A leucine on a loop, beside a helix bearing a strip of nonpolar side chains, marked this binding site on the PTS sugar transporter subunit IIB from Amnibacterium. The binder was a nanobody, varied by one or two replacements at a time. All structures and binding outcomes here were computed, with none measured in the lab.

Target sequence: MQILTVCGAGVGTSEILRVTAQRALQRLGIEAVVTATDAEHVAALADDAQVILATSEKIASIGRTYAQVIVVDNILDQAEVEAKLADALD

Starting nanobody: QLQLVESGGGLVQAGGSLRLSCTASGSSEAMGWFRQGPGKEREFVAVITSSNGETFYVDSVKGRFTISRDNAKNTLYLQMNSLKSEDTAVYYCAALLLVRGEWRMYWGKGTRVTVSS

Structure prediction before any mutation:
């Protein structure tokens, strides 16, 4: 399973969201590869992804995809990310 | 504009310890450390939240590095123990802010850490 993270204006916030997501997946016992990306590259990676975690300001940049798009309000909120992944992946 | 000033970098032997500091001119939602090794992209090291002090680390530094903050001094710390040559990098202090509904990162100028074998 492949998961993408997209947030911020390309300043490393996607990496922080990736770490939050990896921690959530470990707690849920879900195996996935999490890749941090940006608005410029997300379309090329989305074809192989099942989930995209994004902040609200980046939703428009993702475009149309078969991946499930999950909006994250606080990229540092472990409980938020865990709950949203559990809901989407059950 | 949020200002971040790092200090504490230097030359240290493998297995040694070093403590980095970062003074911030204002508050933020979280503060953290990133690093950039020679010829590499800047990578995440650690972050600590303002709300509840929760910490996040990249796996390669877990158990060796400790991030902390002194709110009274508005100062972020990174205690680096059991240093390895692969920890050699410029270390950047970062602050994460929510500005008009958008997450933004602000960066310091960096402090160099060199770990000799």
């Amino acid at each position: 399973m492949q998961i993408l993270t997209v947030c911020g204006a390309g300043v490393g916030t996607s990496e922080i969201l990736r770490v939050t997501a990896q921690r959530a997946l470990q707690r849920l016992g879900i195996e996935a590869v999490v890749t941090a990306t940006d608005a410029e590259h997300v379309a090329a990676l989305a074809d192989d992804a099942q989930v995209i975690l994004a902040t609200s300001e980046k939703i428009a940049s993702i475009g149309r995809t078969y991946a499930q798009v999950i909006v994250v309000d606080n990229i540092l909120d472990q409980a938020e990310v865990e709950a949203k992944l559990a809901d989407a992946l059950d | 504009q949020l200002q971040l000033v790092e200090s504490g970098g230097g030359l240290v032997q493998a297995g040694g310890s070093l403590r980095l500091s970062c003074t911030a001119s204002g508050s933020s939602e979280a503060m953290g450390w990133f690093r950039q090794g020679p010829g590499k992209e800047r990578e995440f090291v650690a972050v600590i939240t303002s709300s509840n002090g929760e910490t996040f680390y990249v796996d390669s530094v877990k158990g060796r590095f400790t991030i902390s903050r002194d709110n009274a001094k508005n100062t972020l710390y990174l205690q680096m123990n059991s240093l390895k040559s692969e920890d050699t990098a410029v270390y950047y202090c970062a602050a994460l802010l929510l500005v008009r509904g958008e997450w933004r990162m602000y960066w310091g100028k960096g402090t160099r850490v060199t770990v000799s074998s």

Residues are numbered sequentially along each chain, without an antibody numbering scheme. The loop leucine was target L76, and in the starting model it met the binder's A30, V47 and L96. Binder F34, F44, F56 and M105 covered the target helix from G12 to R23, while binder W103 reached target D73 and N74.

## Trial 1: A30R

Introducing A30R gave far looser predicted binding than the start. The alanine had rested against target L76, whereas the arginine variant could not be placed reliably. A long, charged side chain probably fitted poorly beside that leucine.

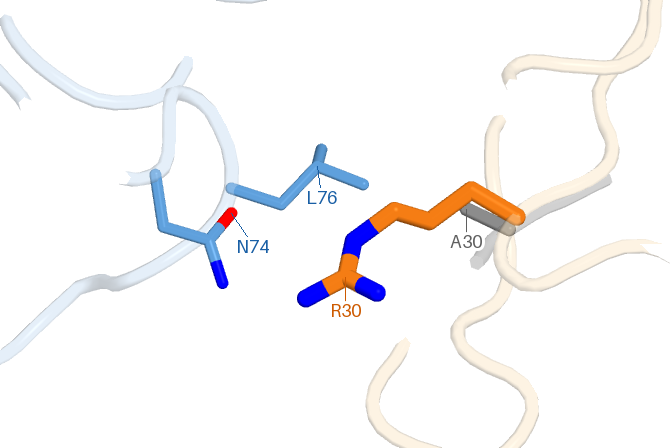
A30R near target N74 and L76, with the old side chain in gray, the new one in orange and target residues in blue. Here and below, any dashes link polar atoms that lie close in one sampled model; the text goes by what most predictions agree on, which may be fewer bonds.

## Trial 2: E54I/F56Y

With E54I/F56Y on the binder, predicted binding stayed about level. Isoleucine gave up the salt bridge from E54 to target R23, and binder T55 lost its backbone hydrogen bond to that arginine. Tyrosine kept the ring's packing against target V19 and R23, and binder W107 picked up target G12. Gains and losses may have cancelled, and the start remained the best design so far.

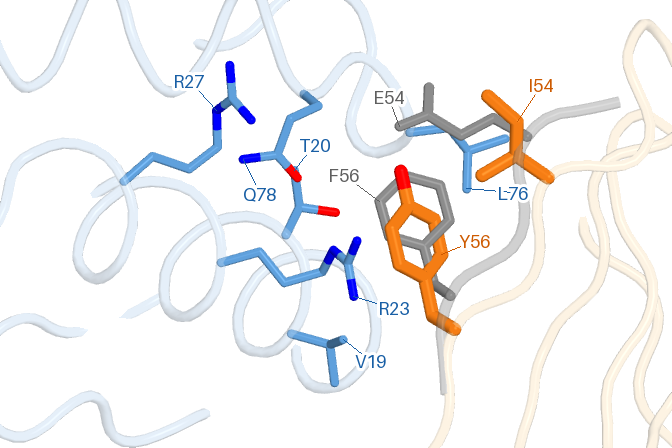
E54I/F56Y with target V19, T20, R23 and Q78.

## Trial 3: G101A/W103K

G101A/W103K was predicted to be unfavorable against this target. Binder G101 had made no consistent contact, but W103 had hydrogen-bonded to the backbone of target D73 and leaned on N74. The variant's placement was uncertain. Losing the ring seemed the likelier cause, although the two replacements were not separated.

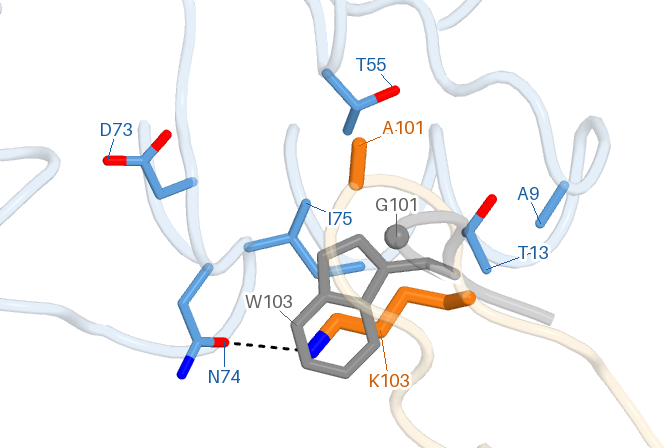
G101A/W103K near target A9, D73, N74 and I75.

## Trial 4: E102Y

On its own, E102Y appeared neutral for modelled binding. The glutamate had only grazed target E57, and tyrosine settled against it. Removing a like charge and adding contact brought no clear benefit, so the replacement was not kept.

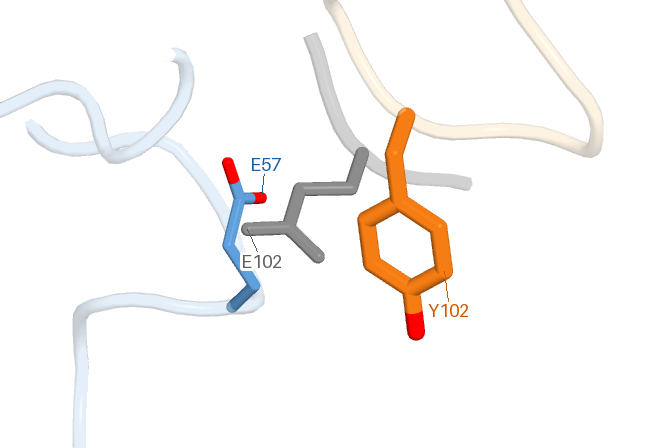
E102Y beside target E57.

## Trial 5: E54Q

Checked computationally, E54Q looked like an upgrade and became the best design so far. The salt bridge to target R23 gave way to glancing contact with R23 and Q78. Elsewhere, binder F34 gained packing with target E15, and binder E102 with target G8 and A9. The salt bridge was apparently dispensable, and a neutral amide may have let the nanobody settle more favorably.

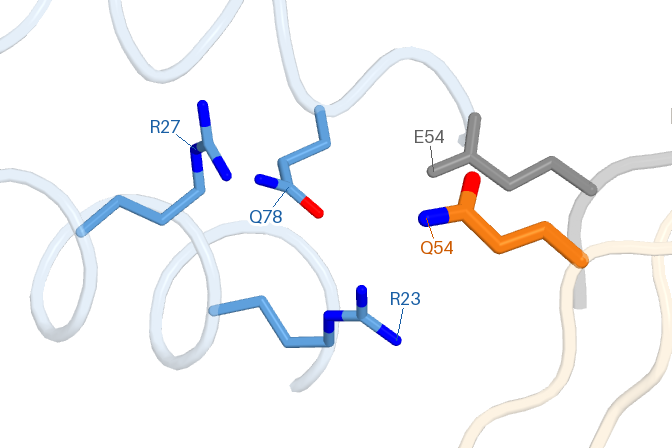
E54Q with target R23, R27 and Q78.

## Trial 6: T49N/M105L

Adding T49N/M105L tightened predicted binding, and both replacements were carried forward. Binder position 49 still just brushed target L76, and L105 covered target G12, T13 and I16 as methionine had. Binder F34 lost target E15, and binder W103 lost a contact with target L76. Leucine is less flexible than methionine, which might have helped, but the contacts did not explain the gain or assign it to either change.

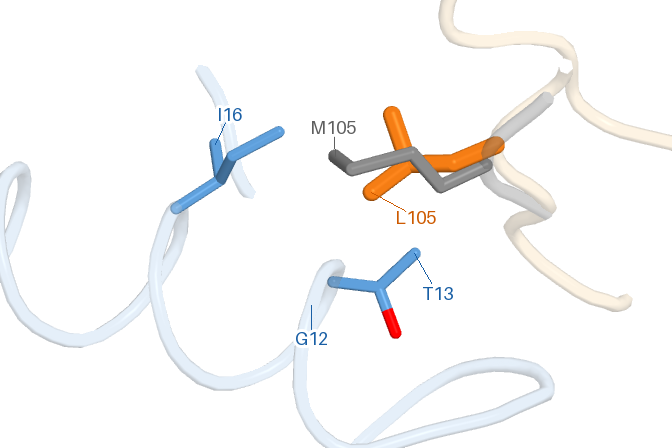
M105L against target G12, T13 and I16.

## Trial 7: A30S

A30S on the binder sent predicted binding far below the best design so far. Serine lay against target L76 just as alanine had, so the contacts alone offered no explanation. Its hydroxyl may have been costly to bury, or simply too much bulk for a tight spot.

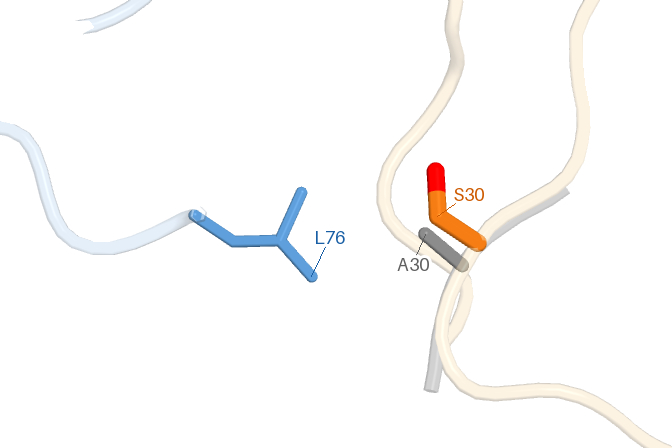
A30S beside target L76.

## Trial 8: W103V

W103V was strongly unfavorable in the prediction. In the best design so far, W103 lay against target T13, N74 and I75 and shared a backbone hydrogen bond with A9. With valine, no dependable arrangement emerged. A short, branched side chain presumably could not span the surface covered by the double ring.

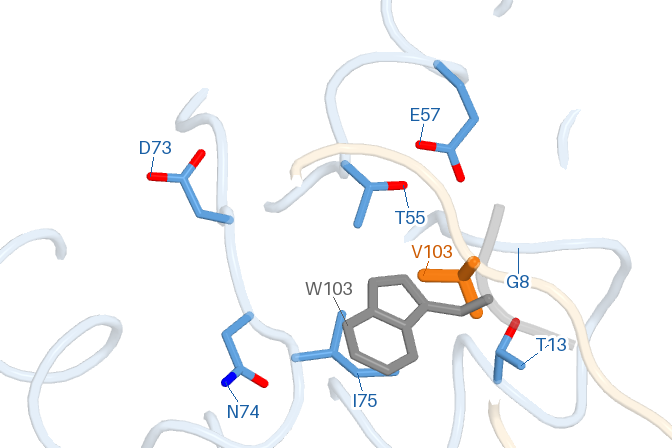
W103V among target T13, D73, N74 and I75.

## Trial 9: A30G

Taken alone, A30G appeared to favor modelled binding greatly, and it joined the best design so far. Without alanine's methyl group, this position nearly lost touch with target L76. However, binder V47 and N49 now packed against that leucine, and N49 hydrogen-bonded to its backbone. Removing a side chain seems to have made room for the neighbors to form better contacts.

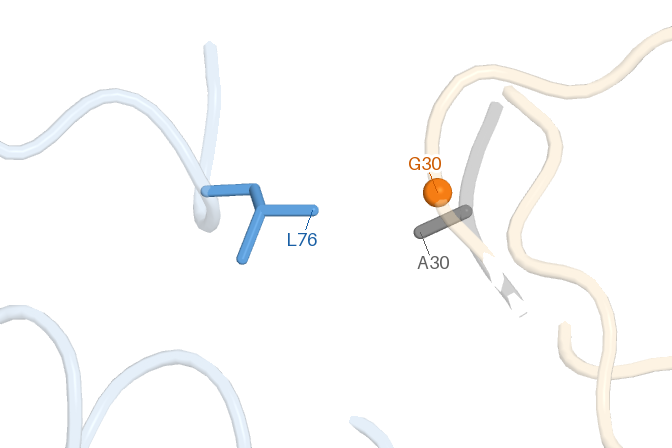
A30G beside target L76.

## Trial 10: L96D/W103F

In the calculations, L96D/W103F looked like a major downgrade. Binder L96 had nestled among target I16, I75 and L76, with W103 bonded to the backbone of target D73. The variant had no trustworthy binding position. It put a charge at a greasy patch and removed a hydrogen-bond donor, and either could have hurt.

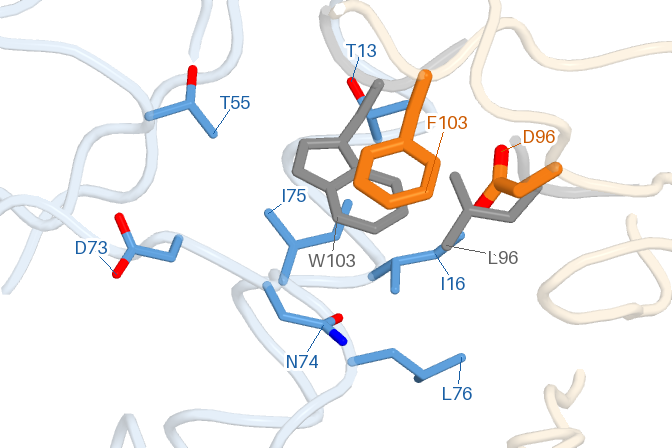
L96D/W103F laid onto the earlier design's pose, with target I16, D73, I75 and L76.

## Trial 11: G30L

Introducing G30L loosened predicted binding sharply. Glycine had scarcely met target L76, and with leucine the complex could not be modelled confidently. Two leucines often pack well together, but here there was probably no room for the second.

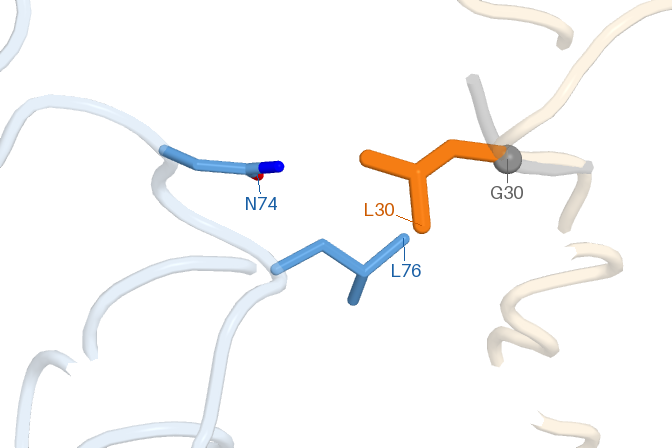
G30L laid onto the earlier design's pose, near target N74 and L76.

## Trial 12: Q54D/L96R

With Q54D/L96R on the binder, computed binding fell steeply. Q54 had by now been hydrogen-bonded to target Q78, and L96 had sat against target I16, I75 and L76. The variant's position was unresolved. Arginine at that nonpolar patch was a plausible cause, though the shorter, charged aspartate may have contributed.

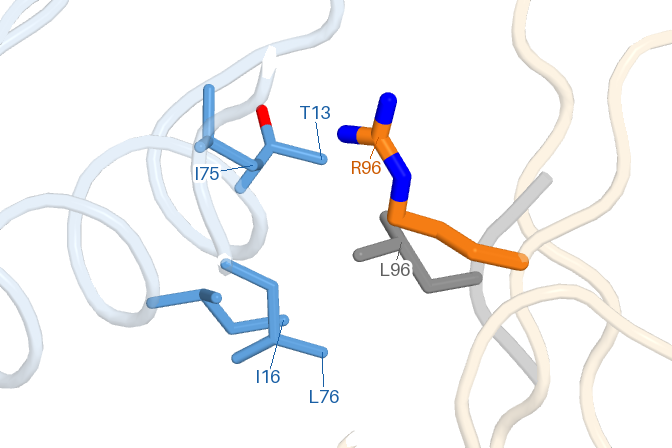
L96R laid onto the earlier design's pose, with target T13, I16, I75 and L76.

## Trial 13: V47L/L105V

V47L/L105V was predicted to be highly unfavorable. L47 still met target L76, but V105 only skimmed target T13, where leucine had covered G12, T13 and I16. Binder N49 also lost its packing with target L76, and binder F56 with target Q78. Valine may have been too short to reach the helix, or the larger L47 may have crowded its neighbors.

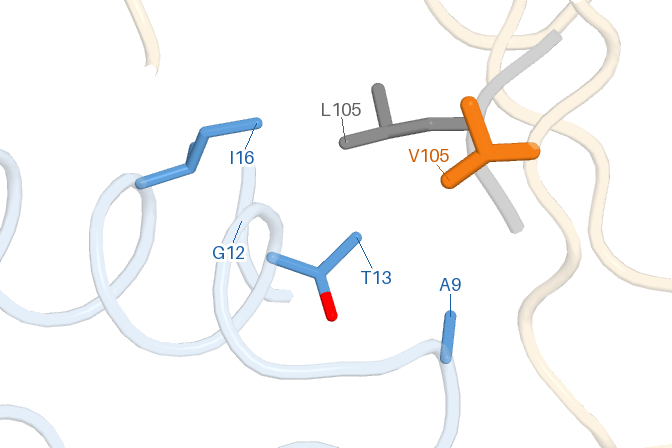
L105V near target A9, G12, T13 and I16.

## Trial 14: G30A/W103Y

Taken together, G30A/W103Y appeared to disfavor modelled binding. Alanine again pressed on target L76, while binder V47 and N49 lost their hold on it, reversing the pattern of trial 9. Y103 traded tryptophan's hydrogen bond to target D73 for bonds to the backbones of A9 and I75, and lay against T13, T55 and I75. The restored methyl could account for the decline, leaving tyrosine's own effect unknown.

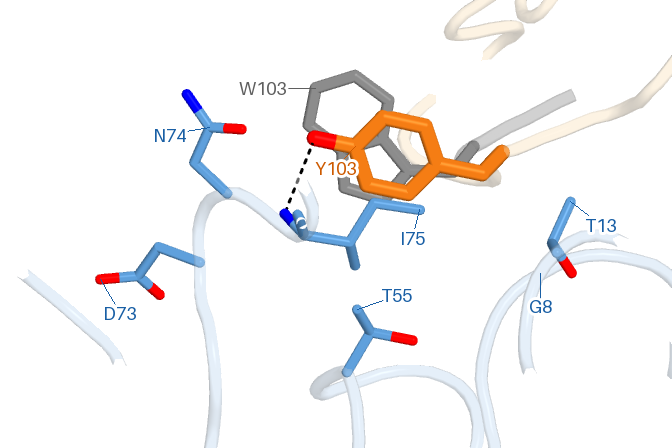
W103Y among target T13, T55, D73 and I75.

## Trial 15: L105W

Once modelled, L105W looked like a severe downgrade. Leucine had fitted against target G12, T13 and I16, but the tryptophan variant found no convincing fit. Its rigid rings were probably too large for this stretch of helix.

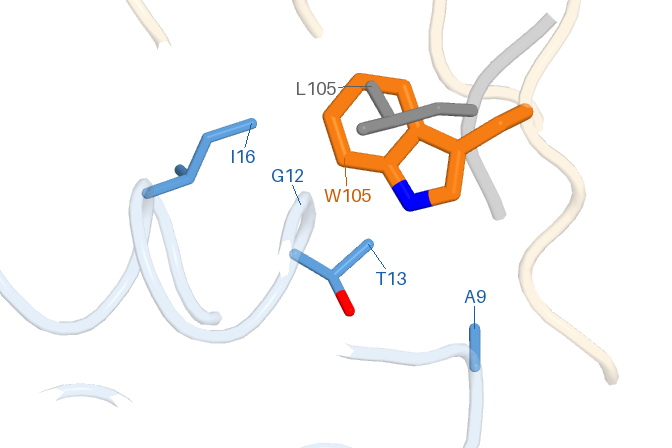
L105W laid onto the earlier design's pose, near target G12, T13 and I16.

## Trial 16: I48Y/W103N

Introducing I48Y/W103N gave much looser predicted binding. Binder position 48 lost its faint contact with target L76. N103 hydrogen-bonded to the backbones of target D73 and I75 and still touched I75, but no longer covered N74, which binder E29 and L98 now met. Binder N49 and F56 lost packing with target L76, and F56 also left Q78. The added hydrogen bonds apparently could not repay the lost packing, whichever replacement was responsible.

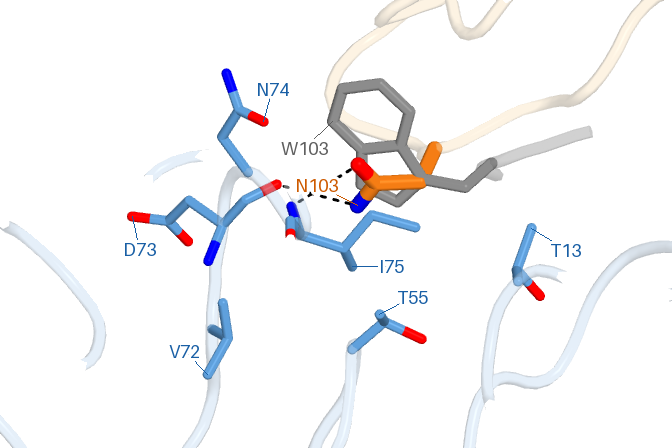
W103N with target D73, N74 and I75.

## Trial 17: W103F

W103F on the binder brought predicted binding far down. Tryptophan had bonded to the backbone of target D73 and rested on N74 and I75, while phenylalanine held no stable contact. The nanobody shifted, with its N49 losing packing against target L76 and its F56 against Q78. An aromatic ring alone seemed insufficient, suggesting that tryptophan's breadth, its ring NH or both mattered.

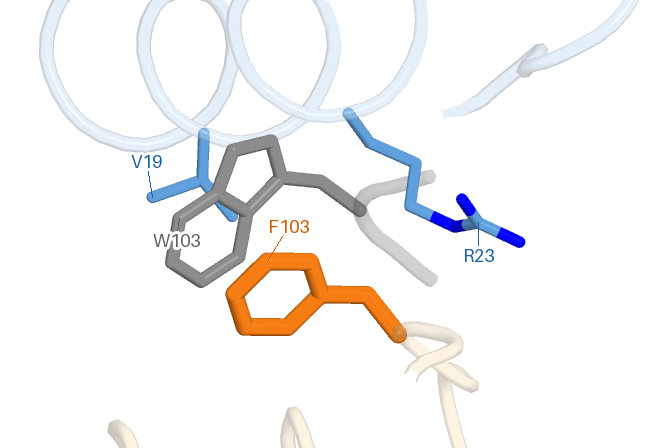
W103F with the old binder laid onto the new pose, showing target V19 and R23.

## Trial 18: N49I

N49I was computed to be very unfavorable. Isoleucine kept contact with target L76 but lost asparagine's hydrogen bond to its backbone. Binder V47 and F56 also came away from L76, and binder Q54 lost its bond to target Q78. The amide had probably helped hold this whole region in register.

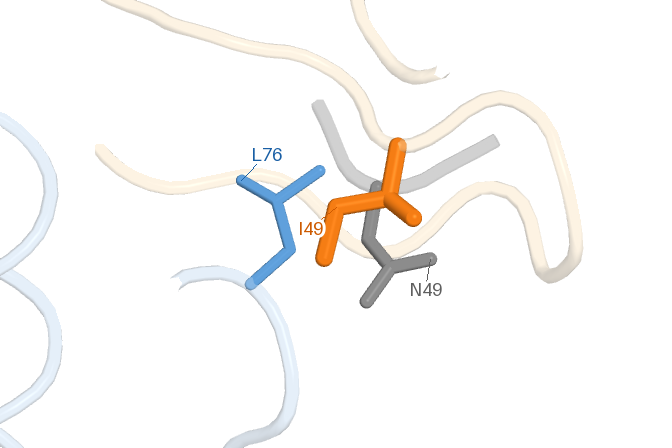
N49I beside target L76.

## Trial 19: E29F/W103H

As a pair, E29F/W103H appeared to weaken predicted binding. F29 lay against target N74 and L76, where glutamate had only grazed L76. H103 bonded to the backbone of target I75 instead of D73, and added C7 and T55 to its packing. The nanobody moved, gaining contact with target V11 while its F34, F44 and F56 lost target G12, V19 and Q78, respectively. The local gains may have cost the wider fit.

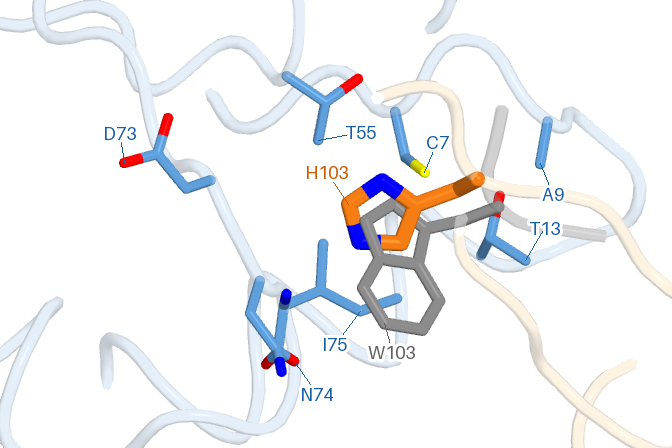
W103H among target C7, T55, D73, N74 and I75.

## What this target wants

The best design overall came from trial 9. It carried A30G/T49N/E54Q/M105L, had a confidently modelled interface and was predicted to bind far better than the start.

Final nanobody: QLQLVESGGGLVQAGGSLRLSCTASGSSEGMGWFRQGPGKEREFVAVINSSNGQTFYVDSVKGRFTISRDNAKNTLYLQMNSLKSEDTAVYYCAALLLVRGEWRLYWGKGTRVTVSS

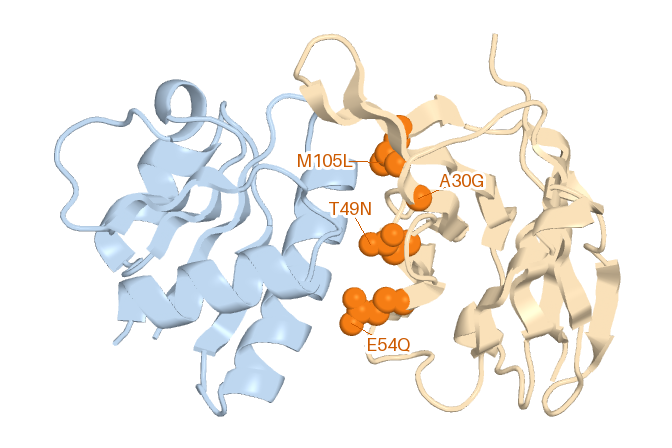
The final complex, with the target in pale blue, the binder in pale orange and side chains that differ from the start as orange spheres.

The predictions favor a binder that makes room for target L76 and then surrounds it. That means glycine at binder position 30, asparagine at 49 to hydrogen-bond to the leucine's backbone, and nonpolar V47 and L96 alongside. At binder position 103 they favor tryptophan, which both covers target N74 and I75 and bonds to the backbone of D73.

Along the target helix, the favored design keeps aromatic rings at binder positions 34, 44 and 56 and a medium-sized nonpolar side chain, leucine, at 105, although 34 and 44 were never varied. At binder position 54, a neutral glutamine reaching target Q78 is preferred to a glutamate paired with R23.

On the binder, the predictions argue against any added bulk at 30, isoleucine in place of the amide at 49, valine or phenylalanine at 103, and tryptophan at 105. Charge at 96 and a shorter side chain at 105 also look risky, though both were tried only alongside other replacements.